The target is a DUF771 domain-containing protein from Sporolactobacillus.

Target sequence, its residues cited without a prefix: MPDVQVIVDNQFLAQEVDKVIGQRLSDMGVGTYWTMQRLEYETGHKRDWIKDHILSDPALFREPRPIAKIVKGQWLFRAKGMSEHLDKLFDQL

Starting antibody Fv, its heavy (H:) and light (L:) chains each numbered sequentially: VH: EVQLQQSGAELVRAGSSVKMSCKASGYTFTILFMNWVKQRPGQGLEWIGYINMDAEVAKYNEKFKGKTTLTVDKSSSTAYMQLRSLTSEDSAVYFCARLYITQYGSAMDYWGQGTTLTVSS VL: DIQMTQTTSSLSASLGDRVTISCRASQDIYNYLNWYQQKPDGTVKLLIYYANKLQSGVPSRFSGSGSGTDYSLTISNLEQEDIATYFCQQDRSLPYTFGGGTKLEIK

Folding the sequences together gives this model.
């Protein structure tokens, strides 16, 4: 009786897993812009903590395409840029 | 085009407090970080801290925590620095300076004229 | 804290000379270094940012160079208005720190 052996290419599998994980994380952070409420949800922290640990960082305000700005009295954040910033912040905690 | 107008010279007694101002005008950015810098006679420059004038949040050089408080009046685009428990070591010129941020880091691209503080015994 | 050192506290040169002012950081600052000019009347302006980028409105006789821990400001064809004290400053990390300054005088 013939057996079928499956040979798994570990590098190919690792690359595909990385793609799927990257896509899922992007989808979870989807949206062109986040509000302050969304940033509170994503960080698990309230506005005062966000002001002290996030909005105090000039890196969010680099010209010509800042990650953070005020529009009509409300804070808006570029979703992709903020997600990348939070990843770096997490690595430093 | 960008102008930073600082309040006038101050002569104050040791042990008291002082509050000086820096009014920004002529800028086109929606967010402004204002630095404060100390210069004693014959000494170099020391960074005190900065304030995000829209978020109203400050960061301080640890050396100046407890000595200084940075605040802002957003409606007038004016930053304030309060120094407390004044001693002769606080006699200096104090500058405000705008922080400009790009992919090339940050720099203090416009400076106020400075406010001279003299603390008398 | 990153310490910034300008070992030369004063420098005399003649009009038309080329002068170089040195600045050293206590650790790698990855070109996050700015140069400021303070005139005798106390006014301060930015000359160079990111080690070698010329600020708008600054004469091209000013240039910056260096990397890692060692940086320089060069003034070519020295002019009378270049009498000032020159400070380096790192923006790599907080607190921002300045060199002790180099006072330039004309002979």
């Amino acid at each position: 009786m013939p057996d079928v052996q499956v040979i798994v290419d570990n590098q190919f599998l690792a690359q595909e897993v990385d793609k799927v994980i990257g896509q899922r994380l992007s989808d979870m952070g989807v949206g062109t812009y986040w509000t302050m409420q969304r940033l509170e949800y994503e960080t698990g922290h309230k506005r005062d903590w966000i002001k002290d640990h996030i909005l105090s960082d000039p890196a969010l305000f680099r010209e010509p395409r800042p990650i953070a700005k005020i529009v009509k009295g409300q804070w808006l954040f570029r979703a992709k840029g903020m997600s990348e910033h939070l990843d770096k912040l997490f690595d430093q905690l | 085009e960008v102008q930073l107008q600082q309040s006038g010279a101050e002569l104050v007694r040791a042990g008291s407090s002082v509050k000086m101002s820096c009014k920004a005008s002529g800028y086109t950015f929606t967010i402004l970080f204002m630095n404060w810098v100390k210069q004693r006679p014959g000494q170099g420059l020391e960074w005190i801290g900065y304030i995000n004038m829209d978020a109203e949040v400050a960061k301080y050089n640890e050396k100046f925590k407890g000595k200084t408080t940075l605040t802002v009046d957003k409606s007038s685009s004016t930053a304030y620095m309060q120094l407390r428990s004044l001693t002769s070591e606080d006699s200096a010129v104090y500058f405000c300076a705008r922080l400009y941020i790009t992919q090339y880091g940050s720099a203090m691209d416009y400076w106020g004229q400075g406010t001279t503080l003299t603390v008398s015994s | 804290d990153i310490q910034m050192t300008q070992t030369t506290s004063s420098l005399s040169a003649s009009l038309g000379d080329r002068v170089t002012i040195s600045c050293r950081a206590s650790q790698d600052i990855y070109n996050y270094l700015n140069w400021y000019q303070q005139k005798p009347d106390g006014t301060v302006k930015l000359l160079i940012y990111y080690a070698n980028k010329l600020q708008s409105g600054v004469p091209s006789r000013f240039s910056g160079s260096g990397s890692g821990t060692d940086y320089s400001l060069t003034i070519s064809n020295l002019e009378q208005e270049d009498i000032a004290t020159y400070f380096c400053q790192q923006d790599r990390s907080l607190p921002y720190t300045f060199g002790g300054g180099t006072k330039l005088e004309i002979k």

All the structures and binding outcomes here were computed, not measured.

The first variant combined H:Thr30Gly and H:Ile31Val in CDR-H1 with H:Gln103Arg in CDR-H3. H:Ile31 lay against Phe61, Ile70 and Trp75, H:Gln103 grazed Arg62 and Glu63, and H:Thr30 had no stable contact. The variant scored above the starting design and was carried forward. The valine kept Phe61 and Trp75 but lost Ile70, while the other positions stayed peripheral, so the contacts did not explain the gain.

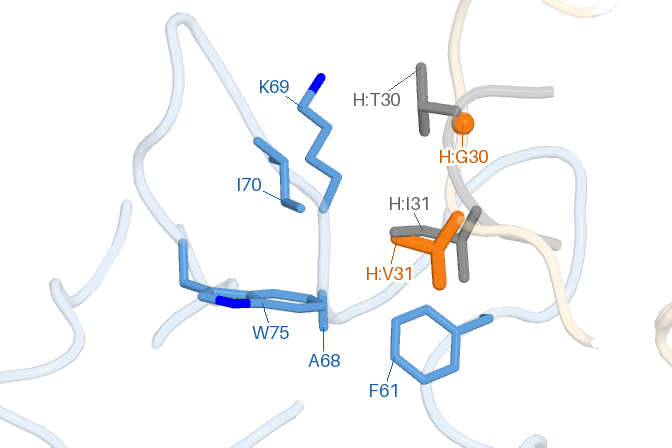
H:Ile31Val and H:Thr30Gly with Phe61, Ile70 and Trp75, with old side chains gray, new ones orange and target residues blue. Each close-up shows one of several predicted models, with close polar atoms joined by dashes; the text counts only contacts that most of the models share.

Next came H:Tyr50Ser and H:Val57Gln in CDR-H2, with H:Leu99Glu in CDR-H3. The tyrosine hydrogen-bonded to the Ser56 backbone and, like the leucine, rested on Pro58; the valine touched Lys51, Asp52 and Ser56. Predicted affinity was far lower than for the best design so far, and the complex could not be modelled reliably. Putting small or charged groups around Pro58 probably removed its nonpolar cover.

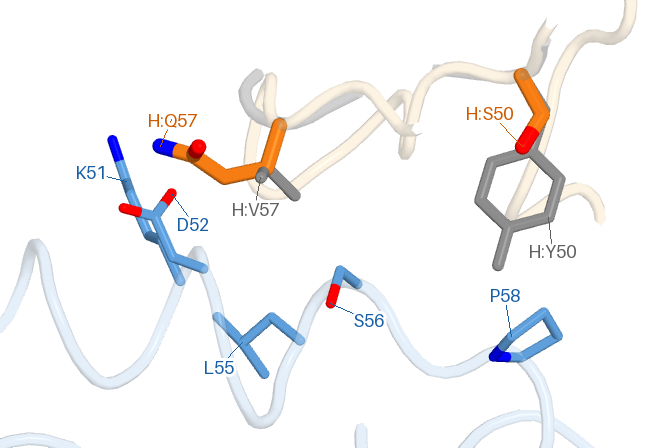
H:Val57Gln and H:Tyr50Ser, superposed on the earlier pose, with Lys51, Ser56 and Pro58.

H:Thr102Asn and H:Ser106Asn changed CDR-H3, where the threonine brushed Arg62 and Glu63 and the serine made no lasting contact. The pair was predicted to boost binding and was kept. H:Asn102 stayed marginal and H:Asn106 just reached Pro58, too little to account for the result.

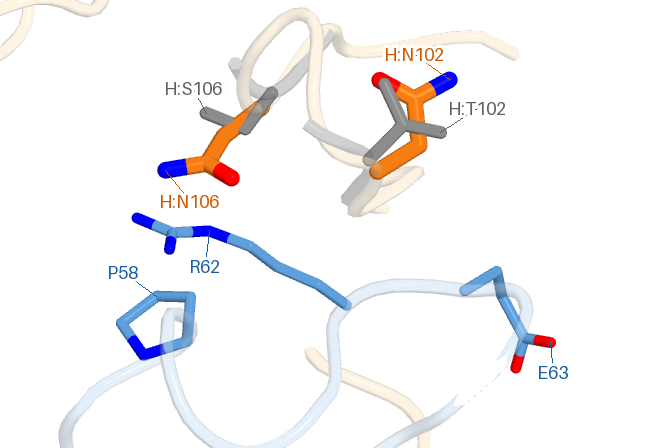
H:Thr102Asn and H:Ser106Asn with Pro58, Arg62 and Glu63.

H:Phe33Leu came with H:Ile101Phe. H:Phe33 covered Ser56, Asp57, Pro58 and Phe61, while H:Ile101 met Pro58, Phe61 and Arg62 and made a main-chain hydrogen bond with Glu63. This variant ranked far lower, with no dependable binding mode. Both residues shared the Pro58 and Phe61 surface, and shrinking one while enlarging the other may have spoiled their fit.

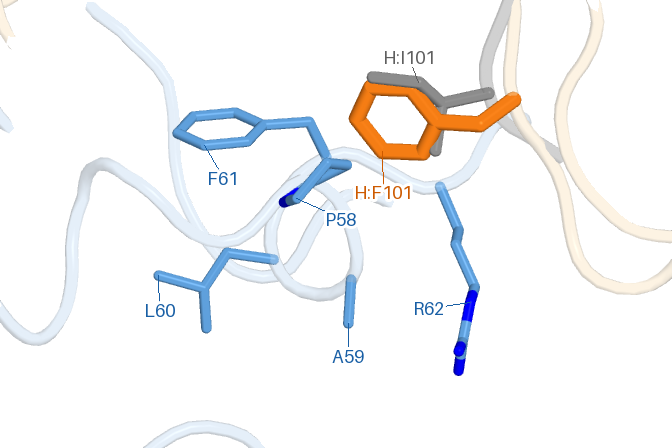
H:Ile101Phe, superposed on the earlier pose, with Pro58, Phe61 and Arg62.

In CDR-H2, H:Asn52Ala replaced a residue hydrogen-bonded to the Leu55 backbone, and H:Ala55Phe one that touched Leu55 and Trp75 and bonded to Lys51 through its main chain. The result was a large predicted loss. The new ring reached Leu55, Phe61, Ile70 and Trp75, but both hydrogen bonds disappeared, H:Val31 left Trp75, and H:Phe33 left Ser56 and Asp57. The added bulk seemed to displace CDR-H1.

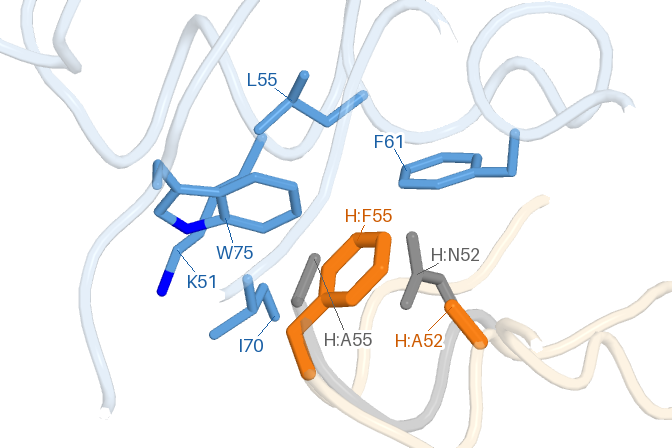
H:Ala55Phe and H:Asn52Ala with Lys51, Leu55, Phe61, Ile70 and Trp75.

The next variant carried H:Arg103Glu, H:Ala107Pro and, in CDR-L3, L:Asp91Glu. Of the original residues, only the arginine approached the target, skimming Arg62 and Glu63. It scored below the best design so far. The glutamate remained just as marginal, but the main-chain bond from H:Ile101 to Glu63 was lost. Repulsion from Glu63, or a loop reshaped by proline, could have been responsible.

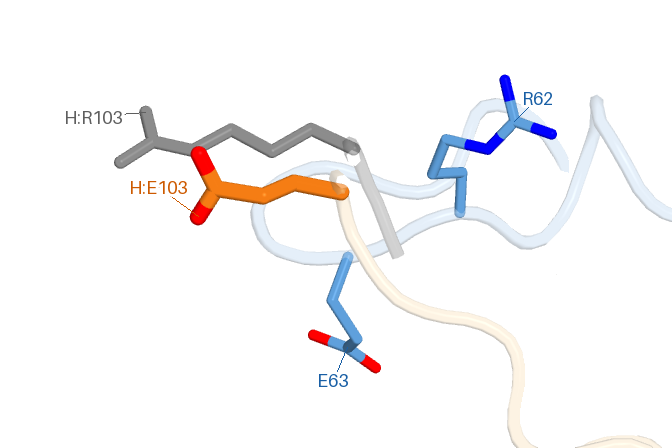
H:Arg103Glu with Arg62 and Glu63.

H:Leu32Gln altered a CDR-H1 residue with no stable contact, and H:Tyr100Trp a CDR-H3 residue that only brushed Glu63. Together they gave a predicted gain and became the best design so far. The tryptophan hydrogen-bonded to Glu63, presumably through its indole NH, and the backbones of H:Asn102 and H:Gly105 bonded to Arg62. H:Val31 reached Ile70, although H:Phe33 left Asp57. A better-seated CDR-H3 was the likely cause, but H:Gln32, while making no steady contact, may have helped.

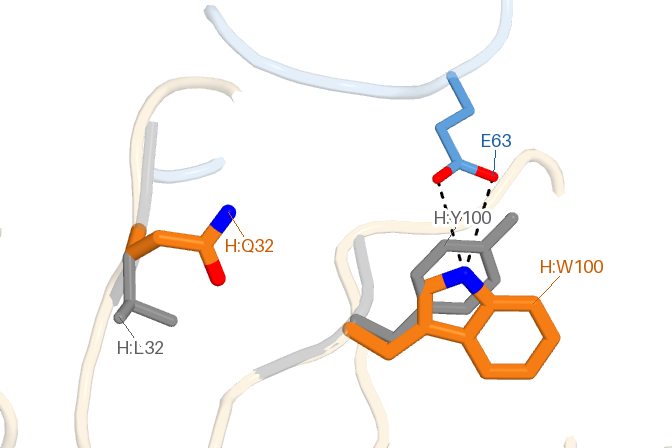
H:Tyr100Trp and H:Leu32Gln with Glu63.

H:Val31Tyr was then paired with H:Phe33Leu. The valine sat against Phe61, Ile70 and Trp75, and the phenylalanine against Ser56, Pro58 and Phe61. Predicted affinity was much lower, and the antibody's placement became uncertain. Tyrosine may have crowded the hydrophobic patch, or leucine may have failed to fill the ring's place.

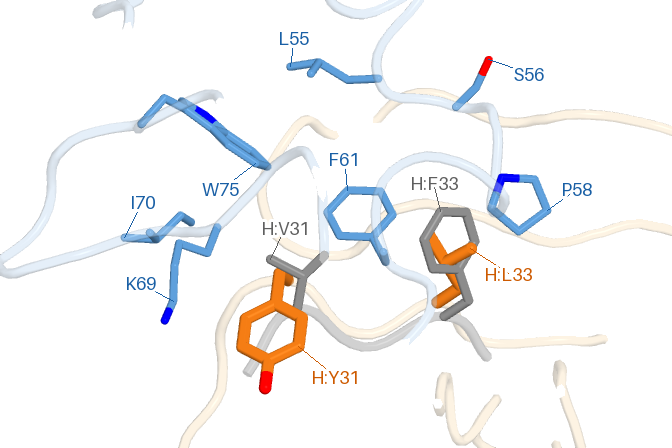
H:Val31Tyr and H:Phe33Leu with Ser56, Pro58, Phe61, Ile70 and Trp75.

H:Val31Ala and H:Phe33Ile made the same two residues, on either side of Phe61, both smaller. This variant ranked far lower and gave no trustworthy complex. Both mutations removed nonpolar surface, plausibly leaving Phe61 poorly covered.

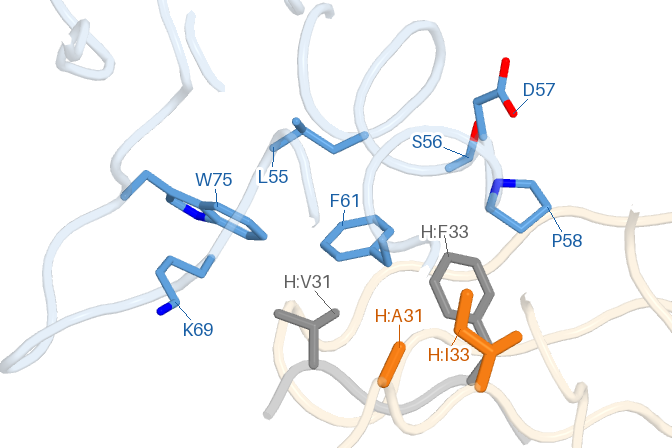
H:Phe33Ile and H:Val31Ala with Ser56, Pro58, Phe61 and Trp75.

In CDR-H3, H:Arg103Pro removed a side chain that skimmed Arg62, Glu63 and Pro64, and H:Gly105Ala changed a residue whose backbone bonded to Arg62. The variant scored about level with the best design so far and was not adopted. Proline settled against Glu63, while alanine lost the hydrogen bond and only grazed Arg62. These effects may have cancelled, or both may have been minor.

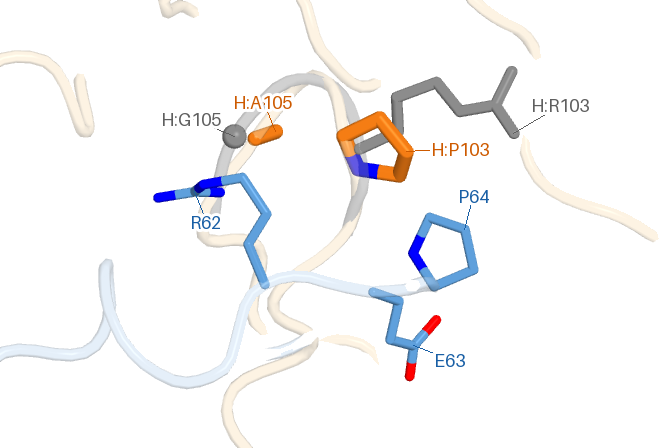
H:Arg103Pro and H:Gly105Ala with Arg62, Glu63 and Pro64.

H:Phe33His changed the ring over Ser56, Pro58 and Phe61, and H:Asn106Gln lengthened a side chain that by then hydrogen-bonded to Arg62. They were predicted to diminish binding greatly, and no reliable structure emerged. Histidine, smaller and more polar, probably suited that surface poorly, though glutamine may also have disturbed the Arg62 bond.

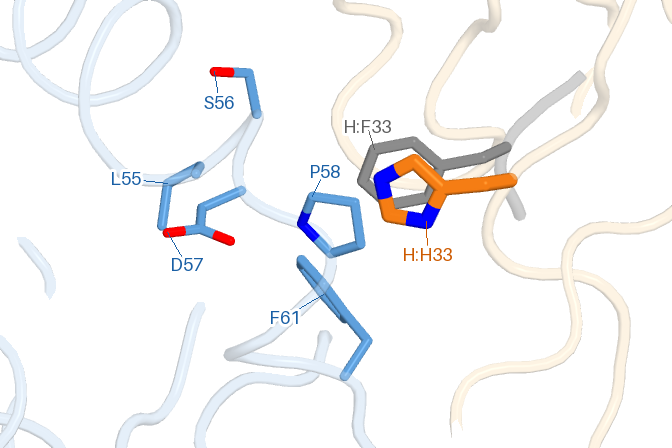
H:Phe33His with Ser56, Pro58 and Phe61.

H:Phe33Tyr added a hydroxyl to the same ring, alongside H:Tyr104Gln at a CDR-H3 residue in slight contact with Arg62. The variant scored far below the best design so far, with its binding mode unresolved. There may have been no room or partner for the hydroxyl, although H:Tyr104 could have been supporting its own loop.

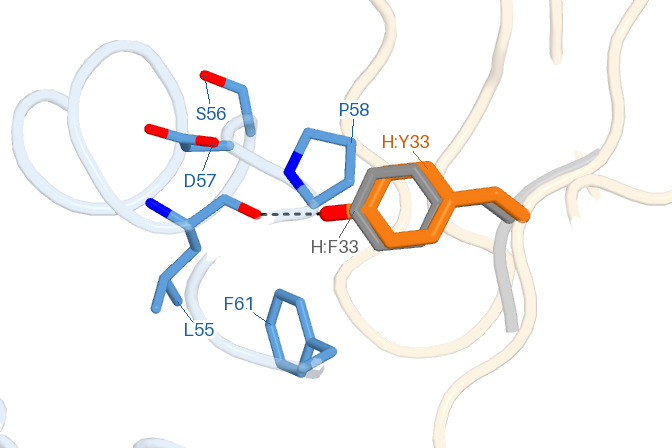
H:Phe33Tyr with Leu55, Ser56, Pro58 and Phe61.

H:Phe33Leu, at the Pro58 and Phe61 contact, was also combined with H:Asp54Asn, at a CDR-H2 residue lying against Ile70 and Trp75. A large predicted loss followed, without a credible placement. Asparagine preserved the aspartate's shape, if not its charge, so suspicion fell mainly on the recurring leucine.

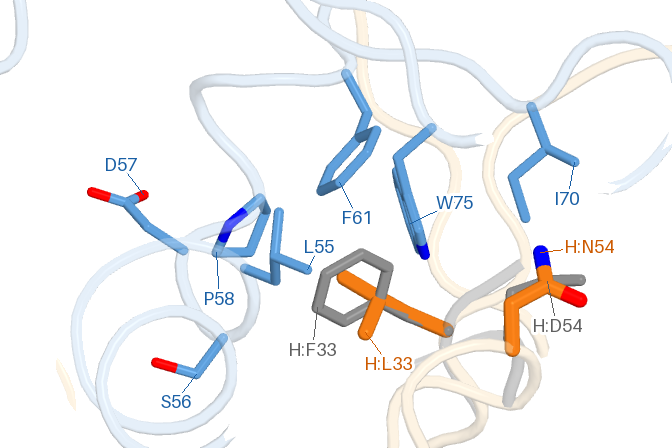
H:Phe33Leu and H:Asp54Asn, superposed on the earlier pose, with Pro58, Phe61, Ile70 and Trp75.

H:Leu99Val shortened a side chain resting on Pro58, and H:Asn106Asp put a charge on a hydrogen-bonding partner of Arg62. The variant ranked lower. The aspartate formed a salt bridge with Arg62 and touched Pro58, and H:Phe33 regained Asp57. However, valine no longer reached the target, and both H:Trp100 and H:Ile101 lost their bonds to Glu63. The salt bridge apparently could not offset those losses.

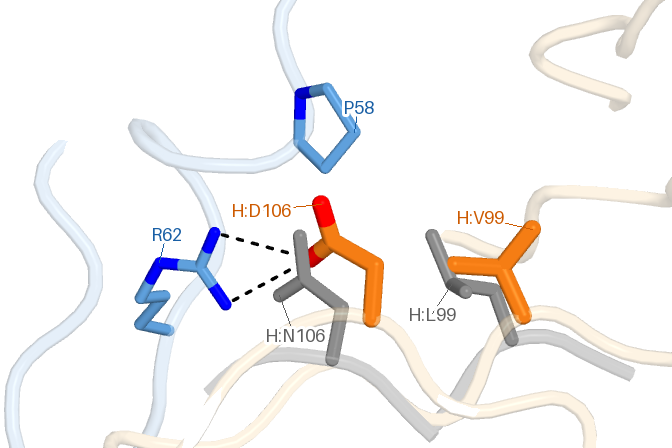
H:Asn106Asp and H:Leu99Val with Pro58 and Arg62.

H:Phe33Ile, over Ser56, Pro58 and Phe61, was joined by H:Arg103Lys at the fringe of Arg62, Glu63 and Pro64. Predicted affinity was far lower, and the complex was poorly defined. Lysine kept the charge at a position that had tolerated proline, which pointed to the missing phenyl ring as the likelier cause.

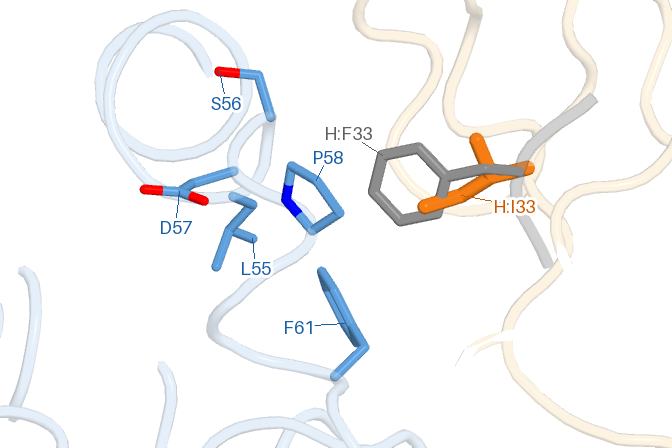
H:Phe33Ile with Ser56, Pro58 and Phe61.

In CDR-H2, H:Asp54Leu replaced the residue against Ile70 and Trp75, and H:Lys59Asn one against Ser56. The pair was predicted to diminish binding sharply. Leucine kept only Trp75, and asparagine scarcely reached Ser56. H:Gln32 moved onto Phe61, while H:Val31 lost Phe61, Ile70 and Trp75. A greasier side chain might seem suited to this patch, but CDR-H1 appeared to have been shifted out of place.

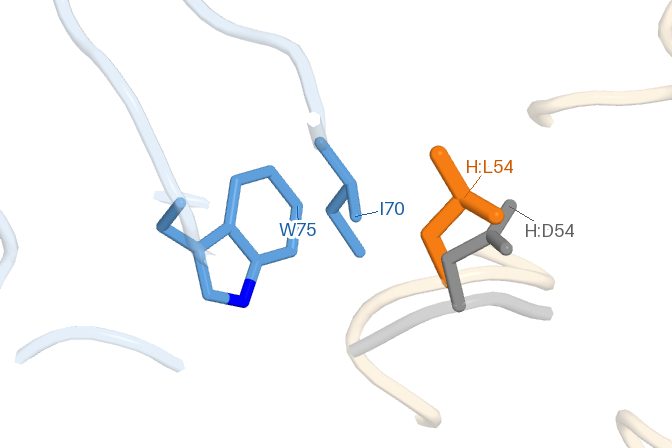
H:Asp54Leu with Ile70 and Trp75.

The best design overall carried H:Thr30Gly, H:Ile31Val, H:Leu32Gln, H:Tyr100Trp, H:Thr102Asn, H:Gln103Arg and H:Ser106Asn. It scored far above the start, with a confidently predicted interface made by the heavy chain.

Final sequence: VH: EVQLQQSGAELVRAGSSVKMSCKASGYTFGVQFMNWVKQRPGQGLEWIGYINMDAEVAKYNEKFKGKTTLTVDKSSSTAYMQLRSLTSEDSAVYFCARLWINRYGNAMDYWGQGTTLTVSS VL: DIQMTQTTSSLSASLGDRVTISCRASQDIYNYLNWYQQKPDGTVKLLIYYANKLQSGVPSRFSGSGSGTDYSLTISNLEQEDIATYFCQQDRSLPYTFGGGTKLEIK

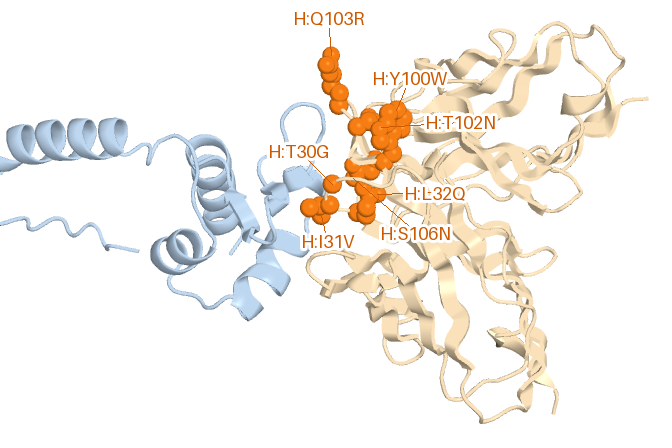
The final complex, target pale blue and binder pale orange, with side chains changed from the start as orange spheres.

The predictions favored close nonpolar cover of Pro58 and Phe61 by H:Phe33, H:Tyr50, H:Leu99 and H:Ile101. Phenylalanine at H:33 looked least negotiable: every variant with leucine, isoleucine, histidine or tyrosine there ranked far lower, although each carried a second mutation. Around Ile70 and Trp75, they favored the compact H:Val31, H:Asp54 and H:Ala55, with H:Tyr50 and H:Asn52 hydrogen-bonding to the backbone of Ser56 and Leu55 nearby.

At the Arg62 and Glu63 loop, they favored hydrogen bonds from H:Trp100, H:Asn106 and the CDR-H3 main chain, leaving some latitude at H:103 and H:105. The changes to avoid, on these predictions, were extra bulk beside Trp75, smaller or more polar residues over Pro58, and anything that cost the main-chain bond to Glu63, even in exchange for a salt bridge.